# Designing a minibinder against a WhiB family transcriptional regulator

Target sequence: MSNPYSLPLPEPESWTNQAKCGQRYYDEVDKNYKNVYDPDLWFPPRDKALYKPIADKAKAICFGKDGKGECPVRMQCLMFADAEDEVHGIWGGMSHRERNALKRKAKKSGTTLEELAKKASRQP

Starting binder: MTNREAVEKLKKKIKEYSVGIEKLKELVKDNPRVLAALEEILSKPAGRNIKLIAIKAFIKYVKENEQ

Predicted complex (target, then binder):
């Protein structure tokens, strides 16, 4: 029986609907929506041997190296992770370590994380 | 537990790298209202990043609007 006093769910920001990592397709056999990508791909295990291959695959998808174009909301995703101080996972194509390194570089160069991250996207 | 206490448990647990987001339900099983909201977020086919964004927005809502 449903709980008539369910708490309201905030509406998510519209940009989240455009993320490649959340893409889904309808499976005619199961009559249900399924994820295009393994959702855990963006949260590689901490195991030293497994982390890099899995993380590199997720990053490649975010940057469009899978031949399907860069994630159209990669910057919004990265900026969300920065604002939230996300420690785990790949956000906007970057690990926590990579994001912090870019933030330090931006500070030393008198610019912003957003500006430096845009330049990273422009490199073929 | 109160709604605020429940979402604080969720907040602390989602910072742990090794915990699958499906296991978050066990933390709040004693609060049916928070559990129902969490189950709705988790029931949709979405990427884990997207589900975490929704969970964080819900946590913020509860902390700003509930005791």
């Amino acid at each position: 029986m449903s709980n008539p006093y369910s708490l309201p769910l905030p509406e998510p920001e519209s940009w989240t609907n455009q993320a490649k990592c959340g893409q889904r397709y309808y499976d005619e056999v199961d009559k249900n929506y399924k994820n295009v990508y393994d959702p855990d791909l963006w949260f590689p295990p901490r195991d030293k041997a497994l982390y890099k291959p899995i993380a590199d695959k997720a990053k490649a998808i975010c940057f469009g190296k899978d031949g399907k174009g860069e994630c159209p909301v990669r910057m919004q995703c990265l900026m969300f992770a920065d604002a939230e101080d996300e420690v785990h996972g790949i956000w906007g194509g970057m690990s926590h370590r990579e994001r912090n390194a870019l933030k330090r570089k931006a500070k030393k160069s008198g610019t912003t994380l957003e500006e430096l991250a845009k330049k990273a996207s422009r490199q073929p | 537990m109160t709604n605020r206490e429940a979402v604080e448990k969720l907040k602390k647990k989602i910072k742990e790298y090794s915990v699958g987001i499906e296991k978050l339900k066990e933390l709040v099983k004693d609060n049916p209202r928070v559990l129902a909201a969490l189950e709705e977020i988790l029931s949709k086919p979405a990427g884990r990043n997207i589900k975490l964004i929704a969970i964080k927005a819900f946590i913020k809502y509860v902390k700003e609007n509930e005791q």

All structures and effects on binding described here were computed, and none was tested by experiment.

## Step 1

The binder substitutions Lys15→Ile, Glu16→Lys, Ala37→Phe and Lys56→Met were disfavored by the calculation, and the starting binder remained the working design. In its helix 4, Lys56 had formed salt bridges with target Glu84 and Glu86, which neutral methionine cannot do. The variant could not be placed reliably on the target, however, so the cause remained uncertain.

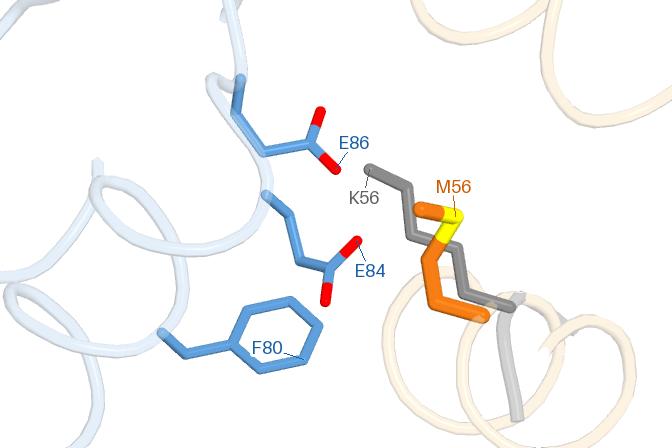
Binder Lys56→Met near target Phe80, Glu84 and Glu86, with the old side chain gray, the new one orange and target residues blue. Throughout, dashed lines are the polar contacts of just the one model drawn; the description keeps to bonds found in a majority of the models.

## Step 2

Glu16→Ser, Ala46→Ser and Ile50→Gln were expected to enhance affinity and entered the working design. Loop residue Ser46 gained a backbone hydrogen bond to target Asn35. In helix 4, Gln50 traded isoleucine's packing on target Thr16 for light contact with Thr16, Ala19, Cys21 and Gly22, a partly polar surface that may suit an amide. Ser16 only grazed the target. Individual contributions could not be separated.

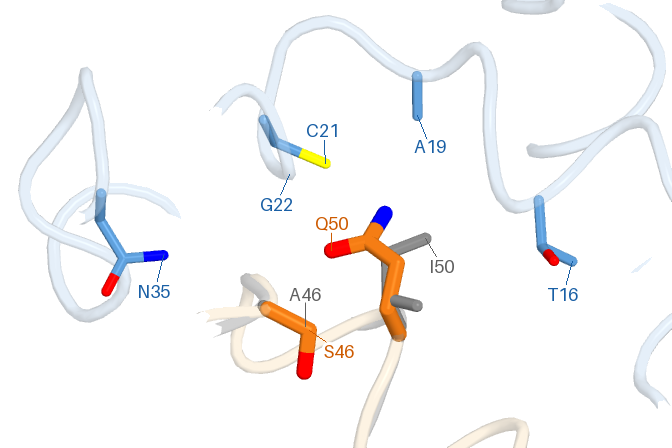
Ile50→Gln and Ala46→Ser with target Thr16, Ala19, Cys21, Gly22 and Asn35.

## Step 3

The calculation favored Tyr17→Asp, Ser18→Tyr, Arg48→Lys and Lys56→Arg, and all were kept. Arg56 preserved the salt bridges to target Glu84 and Glu86 and added packing on Phe80 and Glu84, plausibly through its broad guanidinium group. Lys48 still paired with target Asp40, and binder Lys15 gained a salt bridge to target Asp85. These gains apparently outweighed the loss of Tyr17's packing and the hydrogen bonds of Tyr17 and Ser46. Tyr18 made no persistent contact in this model.

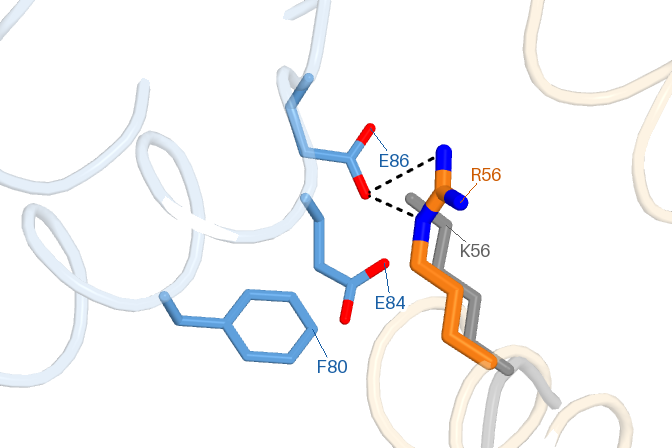
Lys56→Arg beside target Phe80, Glu84 and Glu86.

## Step 4

Lys48→Leu, Asn49→Ile, Ala57→Ile and Tyr61→Ile, all in helix 4, left predicted affinity essentially unchanged and were not adopted. Leu48 gave up the salt bridge to target Asp40, and Ile49 the hydrogen bond to the backbone of target Ile90. New packing, of Ile49 on target Trp42 and Ile57 on target Pro12, may have compensated.

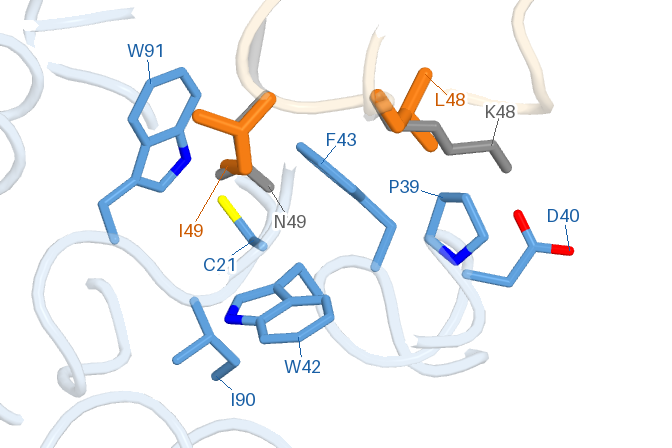
Asn49→Ile and Lys48→Leu with target Cys21, Asp40, Trp42, Phe43, Ile90 and Trp91.

## Step 5

Lys9→Glu, Lys44→Arg and Asn49→Pro were expected to reduce affinity greatly and were discarded. Glu9 had no lasting target contact, and Arg44 only brushed target Leu9. Pro49 packed on target Cys21, Trp42, Phe43 and Trp91 but lost the bond to Ile90. Since Ile49 had lost it without a net penalty, proline's rigid backbone may have mattered more, perhaps by shifting helix 4: neighboring Lys48 slipped off target Pro39.

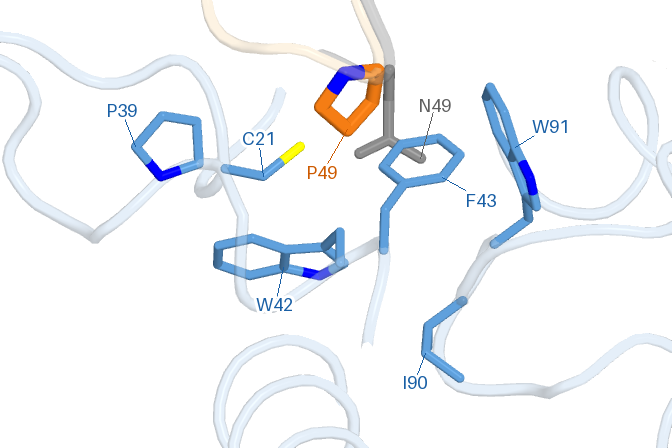
Asn49→Pro among target Cys21, Pro39, Trp42, Phe43, Ile90 and Trp91.

## Step 6

Ile41→Val, Lys44→Arg and Asn49→Pro were strongly disfavored, leaving the working design as it was. In helix 3, Val41 maintained the packing on target Leu9. As before, Pro49 lacked the bond to target Ile90 and Lys48 left target Pro39. The repetition implicated proline, although Arg44 was also common to both variants.

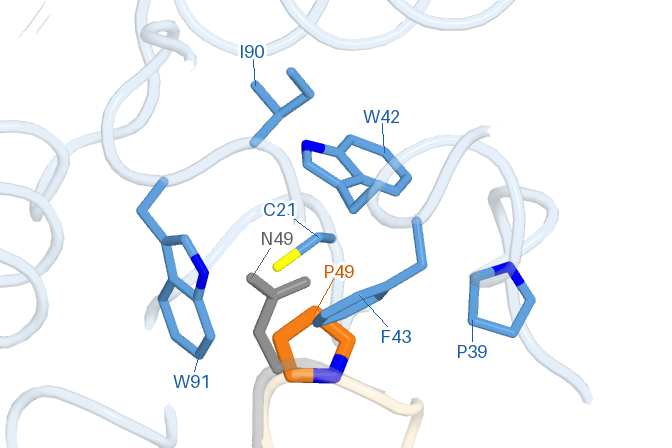
Asn49→Pro with target Cys21, Pro39, Phe43, Ile90 and Trp91.

## Step 7

With Ala6→Lys, Lys12→Arg and Pro45→His, predicted affinity fell, and the set was dropped. Positions 6 and 12 in helix 1 had no regular contact with the target. Loop residue Pro45 had rested against target Arg24 and Tyr33, whereas histidine merely grazed Pro12. Proline's ring probably both supplied packing and shaped the loop. Ser46 found new contacts with target Gly22 and Arg24, but Lys15 lost its salt bridge to target Asp85.

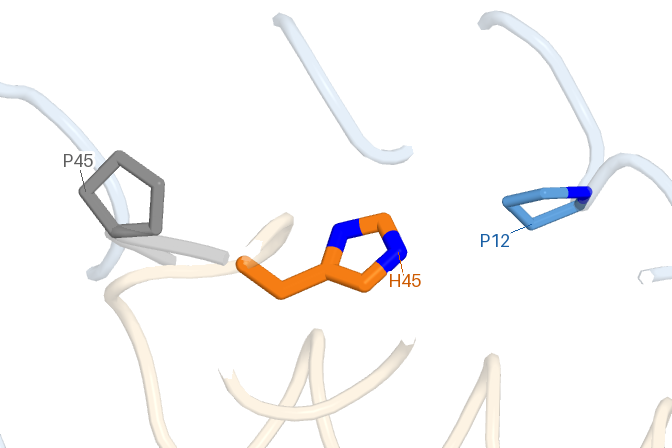
Pro45→His near target Pro12, with the old binder laid onto the new pose.

## Step 8

Val19→Ala, Glu40→Arg, Lys48→Met and Ile53→Met were expected to reduce affinity and were not retained. Met48 lost target Asp40 and Pro39, much as Leu48 had, but here Asn49 and Ala57 also lost packing. Met53 touched the same target residues as isoleucine (Trp15, Thr16, Phe80 and Trp91), though its flexible chain may have fitted less snugly. A new hydrogen bond from Arg40 to the backbone of target Leu7 did not make up the difference.

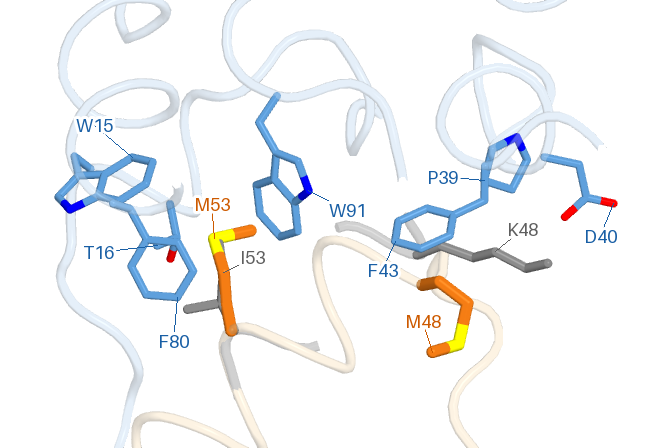
Ile53→Met and Lys48→Met with target Trp15, Thr16, Pro39, Asp40, Phe43, Phe80 and Trp91.

## Step 9

Ile41→Val, Leu42→Ala and Lys44→Arg were favored and joined the working design. Val41 still packed on target Leu9, Arg44 touched it lightly, and Ala37 now packed there too, while Ala42 made no consistent contact. Smaller side chains may have let helix 3 settle against this leucine. Because Val41 and Arg44 had both appeared in step 6, Pro49 became the likelier cause of that loss.

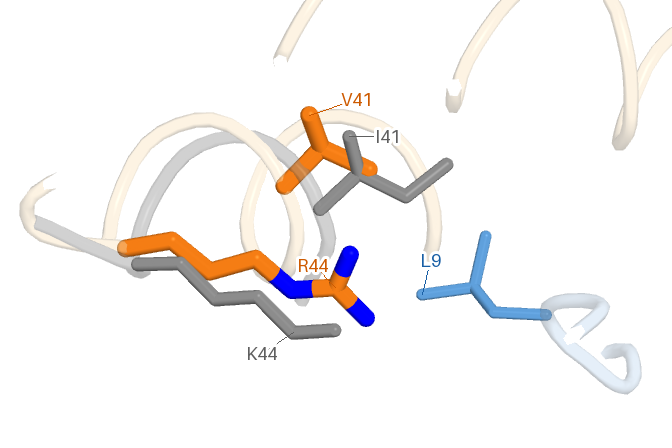
Ile41→Val and Lys44→Arg beside target Leu9.

## Step 10

Tyr18→Phe, Leu52→Tyr and Arg56→Trp brought a large drop in expected affinity and were rejected. Tyr18 by now packed on target Phe43 and His88, but phenylalanine reached only Phe43. Tyr52 lost leucine's contact with target Glu86. Trp56 packed on target Phe80 and hydrogen-bonded to Glu86, yet could not form salt bridges. Binder Pro45 also lost its packing, suggesting that the bulkier helix 4 sat differently.

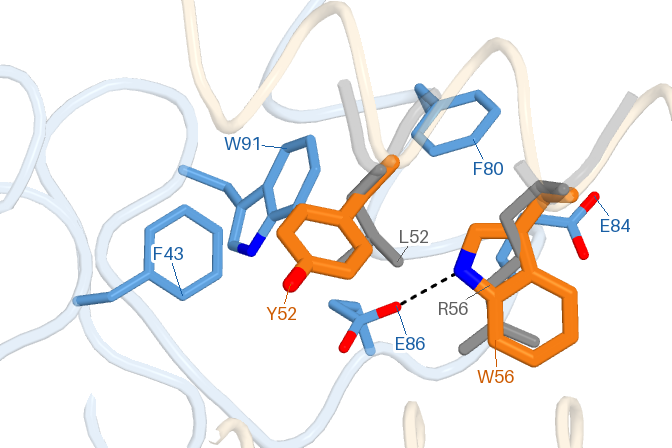
Arg56→Trp and Leu52→Tyr with target Phe43, Phe80, Glu84, Glu86 and Trp91.

## Step 11

The calculation strongly disfavored Asn49→Gly, Leu52→Met and Lys60→Met, so none was carried forward. No dependable bound arrangement emerged, leaving only chemical inference. Glycine removed a side chain that had packed on target Cys21, Phe43 and Trp91, and it tends to loosen helices. Met60 lacked the charge with which lysine had paired with target Glu84.

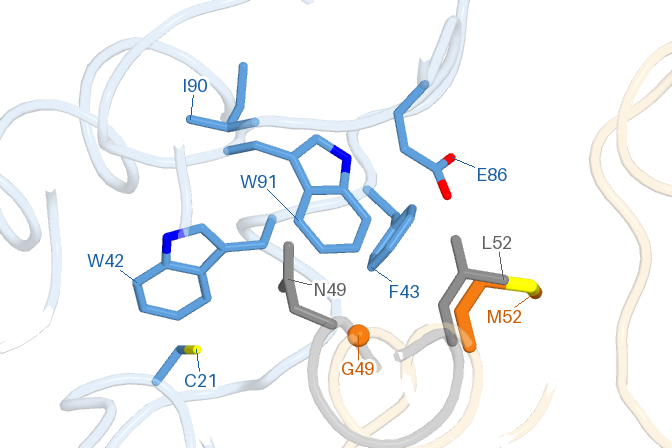
Asn49→Gly and Leu52→Met near target Cys21, Phe43, Glu86, Ile90 and Trp91.

## Step 12

Tyr61→Thr and Glu66→Asp had little effect on predicted affinity, and the working design stood. Thr61 packed on target Pro8 and Pro10, as tyrosine and isoleucine had, suggesting that this position did not need an aromatic ring. Near the binder's C-terminus, Asp66 gave up only a glancing contact with target Leu7.

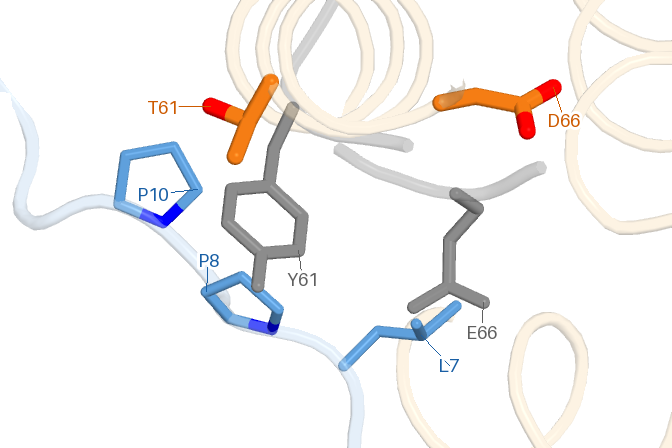
Tyr61→Thr and Glu66→Asp with target Leu7, Pro8 and Pro10.

## Step 13

Tyr18→Trp, Pro45→His, Asn49→Pro and Gln50→Pro were expected to reduce affinity sharply and were set aside. Trp18 lost target His88, His45 again abandoned target Arg24 and Tyr33, and Pro49 lacked the bond to target Ile90. Both new prolines packed on target Cys21, but in consecutive positions they probably distorted helix 4.

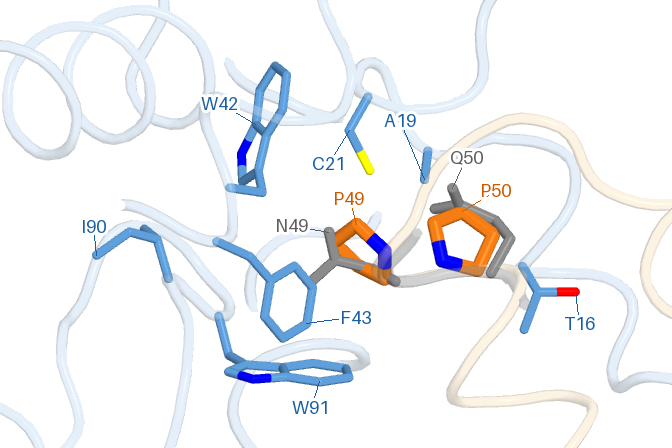
Asn49→Pro and Gln50→Pro with target Thr16, Ala19, Cys21, Phe43, Ile90 and Trp91.

## Step 14

Tyr18→Trp with Asn49→His was heavily disfavored and was not kept. The contacts did not explain why: Trp18 retained target Phe43 and His88, while His49 kept asparagine's partners, including the bond to target Ile90, and added Trp42. One or both larger rings may have fitted poorly.

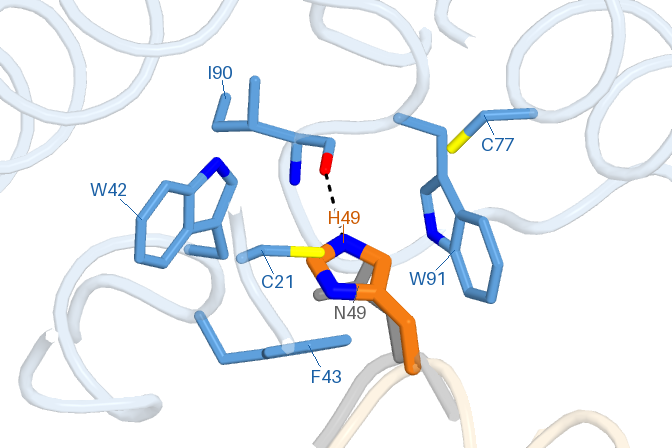
Asn49→His among target Cys21, Trp42, Phe43, Cys77, Ile90 and Trp91.

## Step 15

Lys9→Glu and Val19→Thr were expected to enhance affinity and were incorporated into the working design. Neither residue contacted the target steadily, and Asn49 even lost its packing on target Phe43. Any benefit was presumably indirect, perhaps through the charge on helix 1 or a more polar loop. The result further implicated Pro49, rather than Glu9, in step 5.

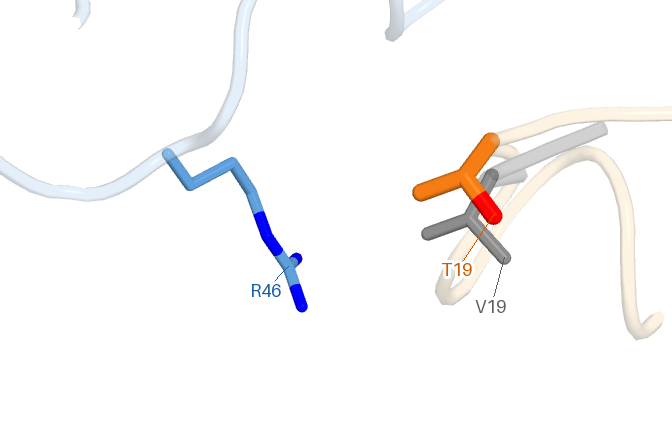
Val19→Thr near target Arg46.

## Step 16

Predicted affinity fell steeply with Lys15→Glu, Tyr18→Phe and Phe58→Glu, which were discarded. Glu15 kept its backbone hydrogen bond to target His88, but replaced the salt bridge to Asp85 with a like charge. Phe18 again missed His88. Glu58 lost phenylalanine's packing on target Leu7 and Leu9, a nonpolar surface ill suited to a carboxylate, and binder Arg33 and Ala37 also let go of that segment.

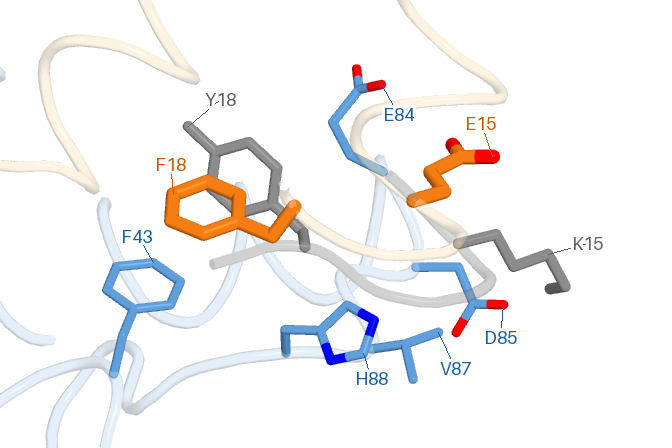
Lys15→Glu and Tyr18→Phe with target Phe43, Glu84, Asp85, Val87 and His88.

## Step 17

Lys15→Glu, Asn49→Phe, Leu52→Lys and Glu66→Asp were strongly disfavored, and the working design was unchanged. Lys52 gained a salt bridge to target Glu86, and Phe49 reached target Trp15, Ala19 and Cys77 while losing the bond to Ile90. However, Glu15 lost target Asp85 and His88, Asp17 lost a salt bridge it had acquired with target Arg46, and Arg56 left target Phe80. Charge repulsion at position 15 and crowding at 49 were both plausible causes.

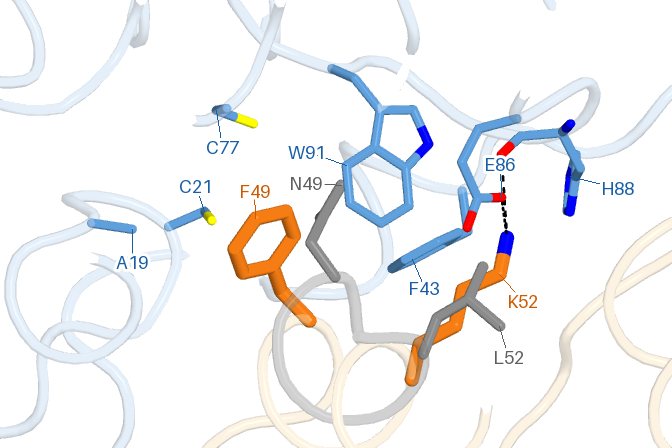
Asn49→Phe and Leu52→Lys with target Ala19, Cys21, Phe43, Cys77, Glu86 and Trp91.

## The final design

The best design combined the substitutions of steps 2, 3, 9 and 15. Its interface was modeled with confidence, and it was expected to bind far more strongly than the starting binder.

Final binder: MTNREAVEELKKKIKSDYTGIEKLKELVKDNPRVLAALEEVASRPSGKNQKLIAIRAFIKYVKENEQ

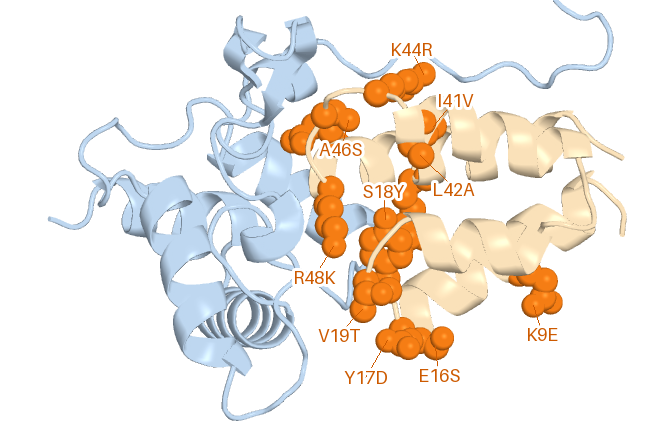
The final complex, with the target pale blue, the binder pale orange and side chains that differ from the start as orange spheres.

## What the predictions favored

Helix 4 carried much of the interface. The predictions favored aliphatic Leu52 and Ile53 against the target's aromatic surface of Trp15, Phe43, Phe80 and Trp91. Position 49 suited a medium-sized side chain: asparagine, bonded to target Ile90, was retained, and isoleucine appeared tolerable.

Around this core, the preferred binders complemented the target's charges, with Lys15 at Asp85, Arg56 at Glu84 and Glu86, Lys60 at Glu84, and Asp17 at Arg46. Lys48 paired with target Asp40 but seemed more replaceable. In the loops, Tyr18 covered target Phe43 and His88, and Pro45 met target Arg24 and Tyr33. The target's Leu7 and Leu9 were matched by nonpolar Ala37, Val41 and Phe58, whereas position 61 accepted varied side chains.

The calculations argued against proline, glycine or a large ring at 49, acidic residues at 15 or 58, loss of charge at 56, and replacement of Tyr18 or Pro45. Because substitutions were always made in groups, these preferences remained inferences.